# Antibody substitutions against ribosomal protein eL13

Our target is large ribosomal subunit protein eL13 from a Candidatus Bathyarchaeota archaeon.

Target sequence: MSIKAVVYRGRRKRFGKGFSVGELKAAGLSVREALALKIPVDVRRRTSHEENIRVLREYIAIVSRKEGLKEPAPSIGSGGSD

Starting Fv, numbered sequentially along each chain: VH: EVQLVESGGGLVKPGGSLKLSCTASGFTSSFLFSSWVRQTPEKRLEWVAFIVAVRNGRYYPDTVKGRFTISRDNAENTLYLQMSSLKSEDTAIYYCAREGLGYQQYWGLGTTLTVSS VL: DIQMTQSPSSLSASLGGRVTITCKASQDIYDNLAWYQHKPGKGPRLLIHYADTLQPGIPSRFSGSGSGRDYSFSISNLEPEDVATYYCLQPFYQLSFGAGTKLELK

Modelled complex:
């Protein structure tokens, strides 16, 4: 299953080459991690669209549920691992 | 609290093999991305393996490709690094790391591998 | 591969002072840069990600900046616990680390 990023030319919406670095950042992914998940990436695109970020977050949630993955235990901040 | 504990380090002769383990506690589940990173005697940090939980994608730099194998056991919440054809250049402190927000956020204390005659 | 050139290799500074460490990437990494603190006997500690964003619980005397290929990390109001080796990391395309900067107090 592949996911697709949307891009705009003027008022037209279409599927683009991939998700921008800014969209990956907002979804908590590096480029390396996105490629490992088979997420298409366009490093040259500088735009960031909320619908693309939502698509990425939904995809990560789906992938995590299928693998039985959950978020780490709380207290990652200043308290760290205690 | 999040804790990662590596084990299995030791002294090995060139050409030998060794398997490292990393057990996680304080997590409610496995991480989607995990890695092994080593610190050389020269204090450089080098990535040596990366695994994606989904589809078991496994990635290595050219320096260890074909000699090292990363694997995981979700039931035991354990990450492994199988190393073979060891060279003196593999001498290092080996850390396991779990990635969050695109970065190695949680690290173990390290286990030492020494490869010498 | 992306090479990270970190400088200086070592620093000596006084308590309460300020130091700056730089990393230059061989190509644009689009702010995908982290700074780590490493002390003997412990695992590396993530201080800053995405060039300038402090991890929760990291004191504000640590800061990062930069863009494109050129990135800087600073510690102000140096304290004894800041004695460590500091590394930059780019996770943009494969992982690569800077060579490290050993910080000592005078």
């Amino acid at each position: 299953m592949s996911i697709k990023a949307v891009v705009y030319r003027g008022r037209r919406k279409r599927f683009g080459k991939g998700f921008s670095v800014g969209e990956l950042k907002a979804a908590g992914l590096s480029v390396r991690e996105a490629l490992a998940l088979k997420i298409p990436v366009d490093v040259r695109r500088r735009t960031s669209h909320e619908e693309n970020i939502r698509v990425l977050r939904e995809y990560i949630a789906i992938v995590s549920r299928k693998e039985g993955l959950k978020e780490p235990a709380p207290s990652i901040g200043s308290g760290g691992s205690d | 609290e999040v804790q990662l504990v590596e084990s299995g380090g030791g002294l090995v002769k060139p050409g030998g093999s060794l398997k490292l383990s990393c057990t996680a506690s304080g997590f409610t589940s496995s991480f989607l991305f995990s890695s092994w990173v080593r610190q050389t005697p020269e204090k450089r940090l080098e990535w040596v393996a990366f695994i994606v939980a989904v589809r078991n994608g496994r990635y290595y730099p050219d320096t260890v490709k074909g000699r090292f194998t990363i694997s995981r056991d979700n039931a035991e919440n354990t990450l492994y690094l199988q190393m073979s054809s060891l060279k003196s250049e593999d001498t290092a402190i080996y850390y396991c790391a779990r990635e969050g927000l695109g970065y190695q956020q949680y690290w173990g204390l390290g286990t030492t591998l020494t490869v010498s005659s | 591969d992306i090479q990270m050139t970190q400088s200086p290799s070592s620093l000596s500074a006084s308590l309460g002072g300020r130091v700056t460490i730089t990393c230059k990437a061989s190509q644009d990494i689009y702010d995908n840069l982290a700074w780590y603190q490493h002390k003997p006997g412990k695992g590396p500690r993530l201080l800053i990600h995405y060039a300038d964003t402090l991890q929760p619980g990291i004191p504000s005397r640590f800061s990062g900046s930069g863009s494109g290929r050129d990135y800087s990390f600073s510690i102000s109001n140096l304290e004894p616990e800041d004695v460590a080796t500091y590394y930059c990391l780019q996770p943009f395309y494969q992982l690569s680390f800077g060579a490290g900067t050993k910080l000592e107090l005078k």

Every structure and binding outcome here is computed, and none is measured.

## Variant 1: VL P to S at position 56

We begin in CDR-L2, where VL P56 only grazes target I76. With serine there, the variant scores below the starting design, which remains the current lead.

The serine makes no lasting contact and the pose shifts. VL T53 gains a hydrogen bond to target K25, while VH S29 loses target L69 and K70. Proline's rigidity may matter, but the local contacts don't explain the result.

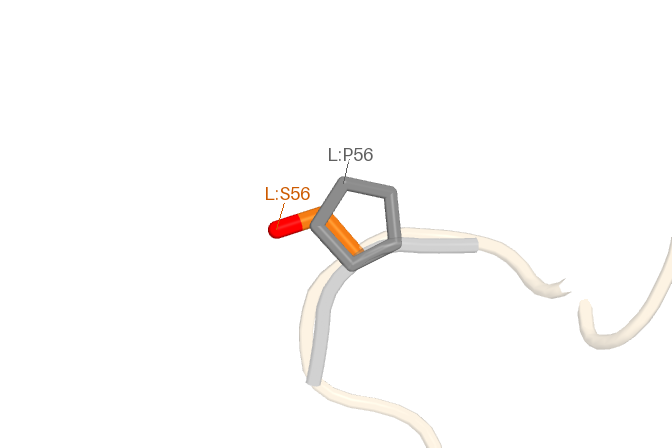
VL P to S at position 56, old binder overlaid on the new pose, with the old side chain gray, the new orange, and no target residue (otherwise blue) near enough to draw. Dashes in these pictures mark polar contacts in a single prediction; the discussion ignores those that don't recur across predictions.

## Variant 2: VH G to L at position 26 and Y to N at position 106; VL Y to N at position 30

VH G26 shares a backbone hydrogen bond with target A73, VH Y106 brushes target P72, and VL Y30 rests against target V21 and V43. When we replace all three, predicted affinity decreases.

Neither new VH residue holds a contact. VL N30 keeps target V21 and hydrogen-bonds to the V43 backbone. The pose shifts, and a loosened CDR-H1 may be the cost, though we cannot blame any single substitution.

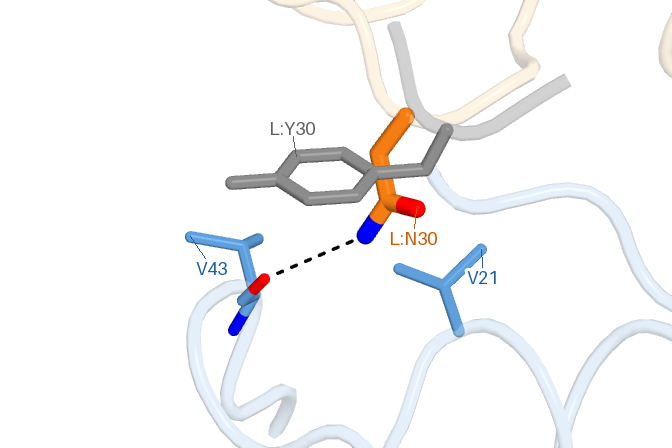
VL Y to N at position 30, with target V21 and V43.

## Variant 3: VH S to D at position 30 and F to N at position 50; VL Y to W at position 30

VH S30 skims target L69 and K70, VH F50 lies against target R32 and A36, and VL Y30 meets target V21 and V43. This variant scores far below the current lead.

No reliable pose emerges. Losing the VH F50 ring could remove useful packing, but the added charge or larger tryptophan could also be responsible.

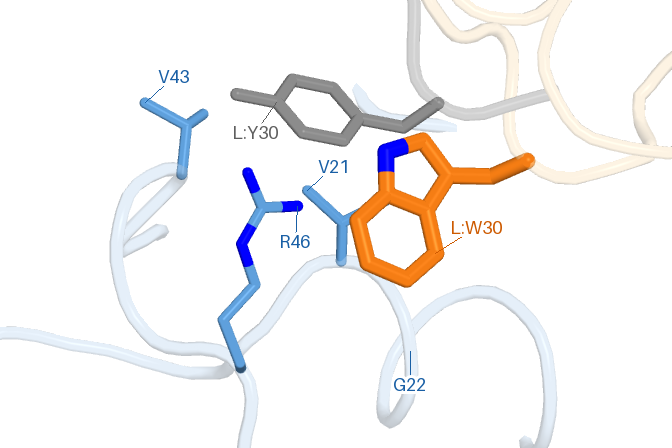
VL Y to W at position 30, with target V21, G22, V43 and R46.

## Variant 4: VH V to A at position 54; VL F to L at position 92 and Q to S at position 94

Here three side chains get smaller. VH V54 touches target V63 and E67. VL F92 contacts target V31 and V43 and shares a backbone hydrogen bond with R32, which VL Q94 grazes. The modelled interface improves, and this becomes the current lead.

VL L92 keeps target V31 and the backbone bond, while VH A54 and VL S94 make only light contact. In the shifted pose, VH V52 reaches target L37 and VL Y50 reaches target V21. Less bulk may let these neighbours settle closer.

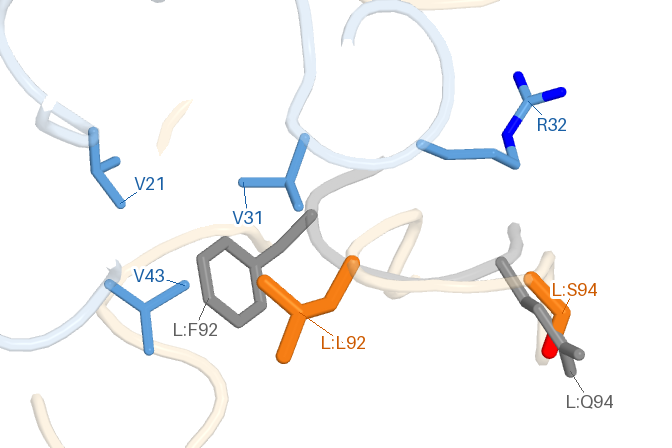
VL F to L at position 92 and Q to S at position 94, with target V21, V31, R32 and V43.

## Variant 5: VL Y to W at position 93

VL Y93 sits against target V31 and L35. With the larger ring, predicted affinity decreases.

Tryptophan touches the same residues, while VH L32 loses target L37. The extra bulk apparently finds no new partner and may disturb packing elsewhere.

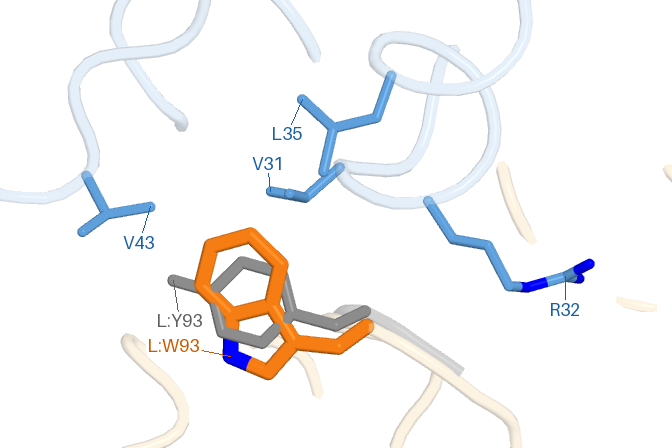
VL Y to W at position 93, with target V31, R32, L35 and V43.

## Variant 6: VH T to R at position 28, S to Y at position 30, F to Y at position 33 and Y to R at position 103

In the current lead, VH T28 has no stable partner, and VH S30 touches target L69 and hydrogen-bonds to the K70 backbone. VH F33 covers target L29, E33 and L37, while VH Y103 brushes that same glutamate. The modelled interface deteriorates.

The pose shifts, with VH Y33 moving to target R32 and A36. VH R28 grazes the stretch around target P72, VH Y30 meets target E67 and E71, and VH R103 hydrogen-bonds with target G28 and E33. These contacts may not repay moving the ring off the two leucines.

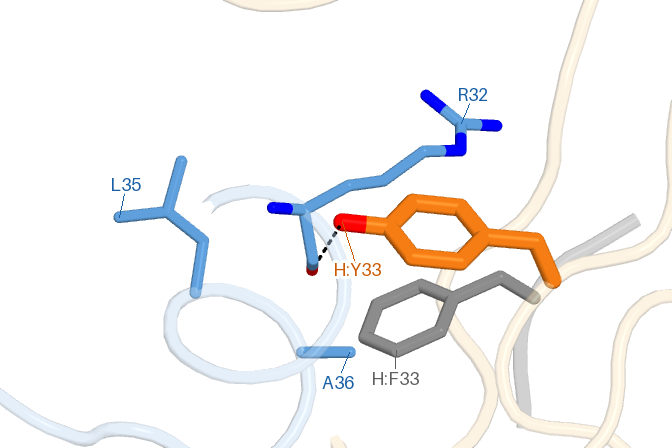
VH F to Y at position 33, old binder overlaid on the new pose, with target R32, L35 and A36.

## Variant 7: VH F to D at position 33, A to N at position 53, A to Y at position 54 and Y to S at position 59

VH F33 covers target L29, E33 and L37. In CDR-H2, VH A53 meets target E67, VH A54 skims target L37, V63 and E67, and VH Y59 rests on target A36. Predicted affinity decreases sharply.

The binder cannot be placed with confidence. Aspartate among leucines and beside a glutamate is a plausible culprit, although three other substitutions accompany it.

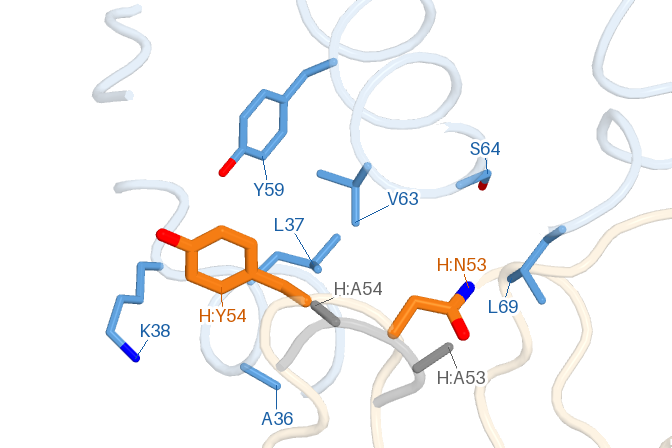
VH A to N at position 53 and A to Y at position 54, overlaid on the earlier pose, with target residues including L37, V63 and L69.

## Variant 8: VH L to G at position 32

VH L32 nestles against target L37 and V63. Take its side chain away, and the variant scores far below the current lead.

The binder adopts a different pose, with the glycine just brushing target K25 and G28. Leucine probably anchors the loop on a hydrophobic patch, and glycine's flexibility may add to the loss.

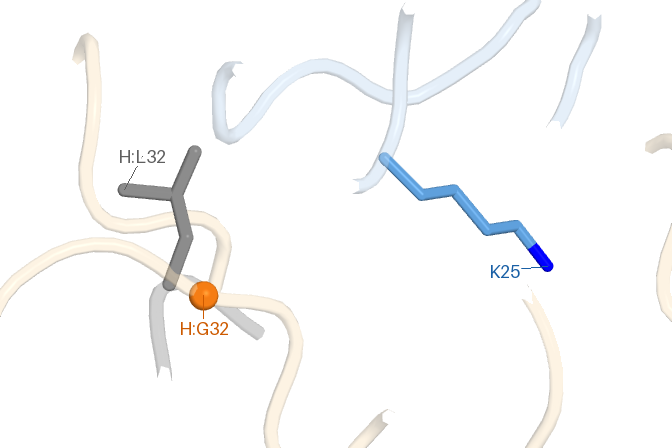
VH L to G at position 32, old binder overlaid on the new pose, with target K25.

## Variant 9: VH L to R at position 32 and F to Y at position 33; VL L to R at position 92

VH L32 contacts target L37 and V63, and VH F33 contacts target L29, E33 and L37. VL L92 touches target V31 and bonds to the R32 backbone. The modelled interface deteriorates severely.

We get no trustworthy pose. Both arginines bring charge to hydrophobic sites, a likely mismatch, though their effects cannot be separated from the tyrosine's.

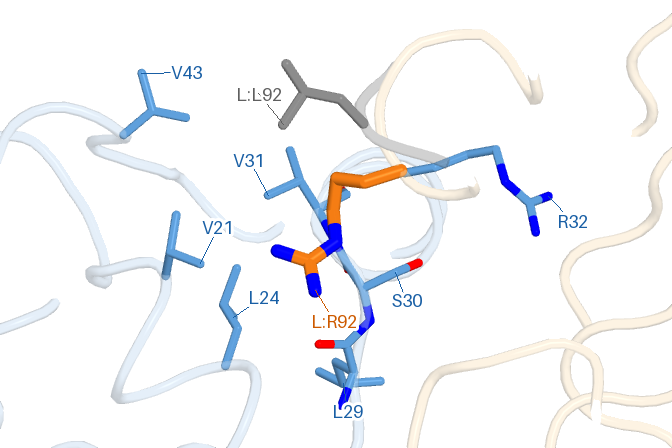
VL L to R at position 92, overlaid on the earlier pose, with target residues including V31, R32 and V43.

## Variant 10: VH F to R at position 33

Now VH F33 changes alone, where it lies across target L29, E33 and L37. Predicted affinity decreases steeply.

No dependable pose is found. Arginine could in principle pair with target E33, but the surrounding leucines seem to need a nonpolar partner.

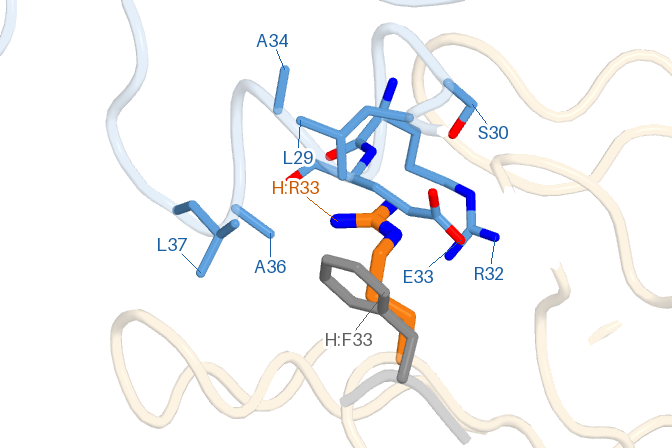
VH F to R at position 33, overlaid on the earlier pose, with target residues including L29, E33 and L37.

## Variant 11: VL P to N at position 91

In CDR-L3, VL P91 lightly touches target S30 and R32. The variant scores above the current lead and takes its place.

VL N91 forms a backbone-to-backbone hydrogen bond with target R32, and VH W47 also gains contact with that arginine. Replacing proline frees the backbone and restores an amide hydrogen, so the benefit may owe more to removing proline than to asparagine's side chain.

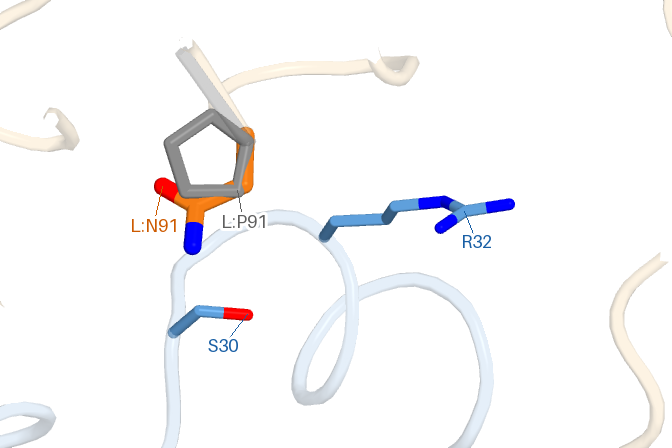
VL P to N at position 91, with target S30 and R32.

## Variant 12: VH F to Y at position 33

This substitution adds one hydroxyl to the ring covering target L29, E33 and L37. The modelled interface deteriorates.

Tyrosine keeps target E33 and L37 but loses L29 as the pose shifts. Even a small polar addition seems to fit this site poorly.

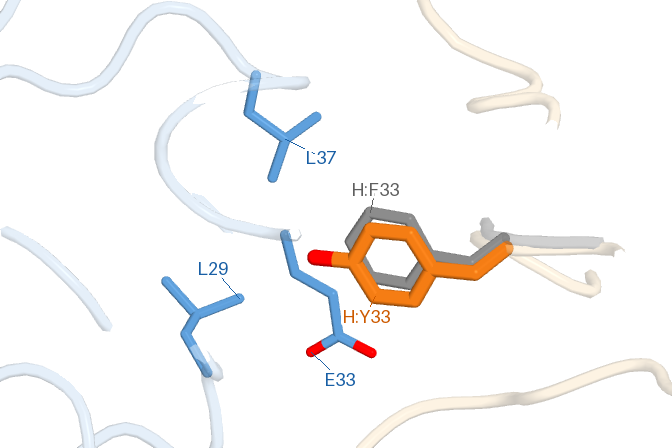
VH F to Y at position 33, old binder overlaid on the new pose, with target L29, E33 and L37.

## Variant 13: VH S to G at position 30, S to M at position 34 and V to P at position 52; VL L to Y at position 95

VH S30 now grazes target L69 and K70, and VH S34 has no stable target contact. VH V52 meets target A36 and L37, while VL L95 lies against target R32. Predicted affinity increases, and all four substitutions enter the current lead.

VH G30 brushes target S64, VH M34 still lacks a steady contact, VH P52 keeps target A36, and VL Y95 keeps target R32. The pose shifts, taking VH L32 from target L69 onto I60, V63 and S64. Reshaped loops may seat that leucine better against the helix, but the credit belongs to the group.

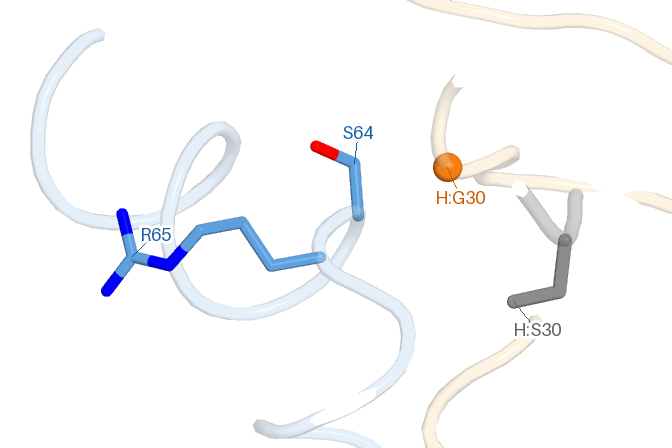
VH S to G at position 30, old binder overlaid on the new pose, with target S64 and R65.

## Variant 14: VH F to P at position 31, L to F at position 32 and Y to F at position 103; VL S to D at position 94

VH F31 shares a backbone hydrogen bond with target S64, and VH L32 contacts target I60, V63 and S64. VH Y103 rests on target G28 and L29 and bonds to the L29 and S30 backbones, while VL S94 grazes target R32. The variant scores about level with the current lead, which we keep.

VH P31 and F103 lack those hydrogen bonds, and VL D94 still only grazes target R32. However, VH F32 adds target L37 and VH F103 lies against target S30, so new packing may offset the losses.

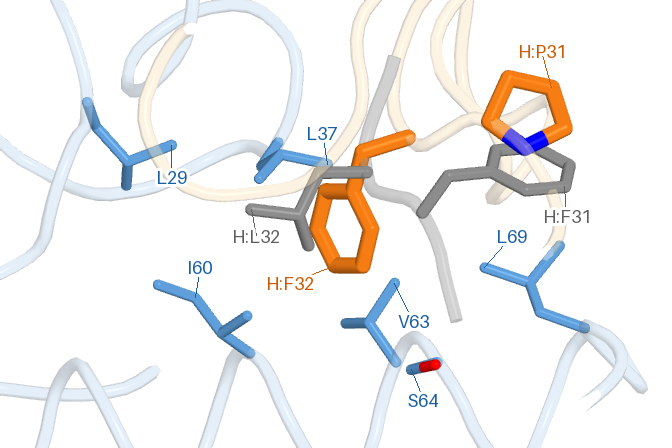
VH F to P at position 31 and L to F at position 32, with target residues including L37, I60, V63 and S64.

## Variant 15: VH F to N at position 33; VL Y to R at position 50 and D to S at position 52

VH F33 covers target L29, E33 and L37. VL Y50 spans target V21, K25, L29 and S30 and bonds to the L29 backbone, while VL D52 forms a salt bridge with target K25. This combination scores far below the current lead.

There is no reliable pose to inspect. Removing two rings and the salt bridge, and putting arginine near a lysine, could all contribute.

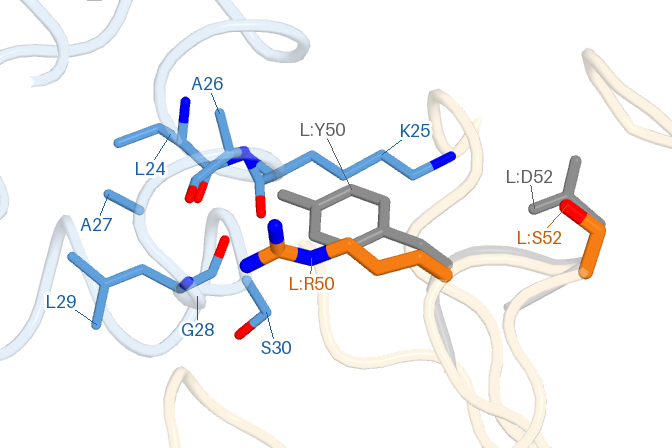
VL Y to R at position 50 and D to S at position 52, overlaid on the earlier pose, with target residues including K25, L29 and S30.

## Variant 16: VH A to T at position 53

VH A53 makes only glancing contact with target V63 and L69. With threonine, predicted affinity is essentially unchanged, and the current lead stays.

In a shifted pose, VH T53, A54 and N74 engage target E67, while VH L32 leaves target I60, V63 and S64. This looks like an even trade.

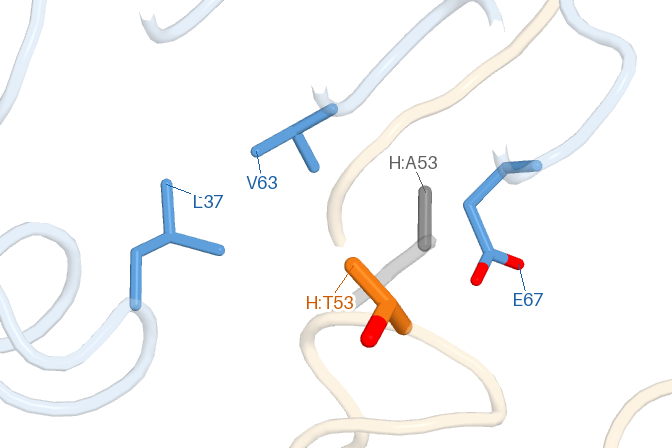
VH A to T at position 53, old binder overlaid on the new pose, with target L37, V63 and E67.

## The final design and what the predictions favor

The best design is variant 13, which also carries the substitutions of variants 4 and 11. It scores far above the start, and its interface is confidently predicted.

Final sequence: VH: EVQLVESGGGLVKPGGSLKLSCTASGFTSGFLFMSWVRQTPEKRLEWVAFIPAARNGRYYPDTVKGRFTISRDNAENTLYLQMSSLKSEDTAIYYCAREGLGYQQYWGLGTTLTVSS VL: DIQMTQSPSSLSASLGGRVTITCKASQDIYDNLAWYQHKPGKGPRLLIHYADTLQPGIPSRFSGSGSGRDYSFSISNLEPEDVATYYCLQNLYSYSFGAGTKLELK

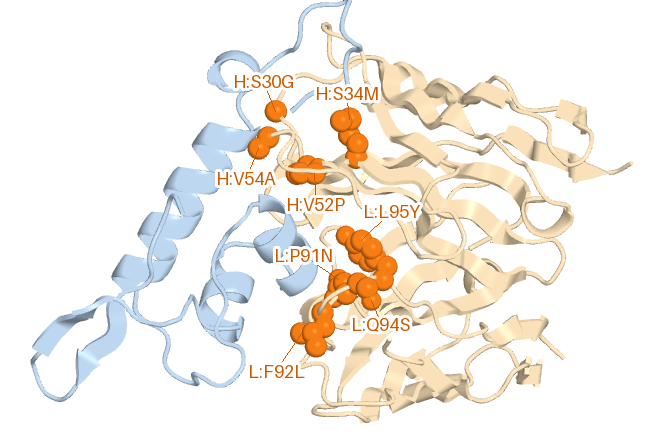
The final complex, target pale blue and binder pale orange, with side chains that differ from the start as orange spheres.

So what does this target want? The predictions most clearly favor two hydrophobic anchors in CDR-H1. VH position 33 prefers phenylalanine against target L29, E33 and L37, and even tyrosine scores below it. VH position 32 needs a substantial nonpolar side chain against target I60 and V63. Leucine serves, and phenylalanine appears tolerated in combination.

In CDR-L3, the predictions favor backbone hydrogen bonds from VL positions 91 and 92 to target R32, with asparagine over proline at 91 and tyrosine over tryptophan at 93. The final model also places VH F50 and VL Y95 against target R32, VH Y103 and VL Y50 along target L29, and VL D52 opposite target K25, although none of these is tested alone.

The things to avoid, on these predictions, are charged or polar side chains at the hydrophobic anchors, glycine at VH position 32, and extra bulk at VL position 93.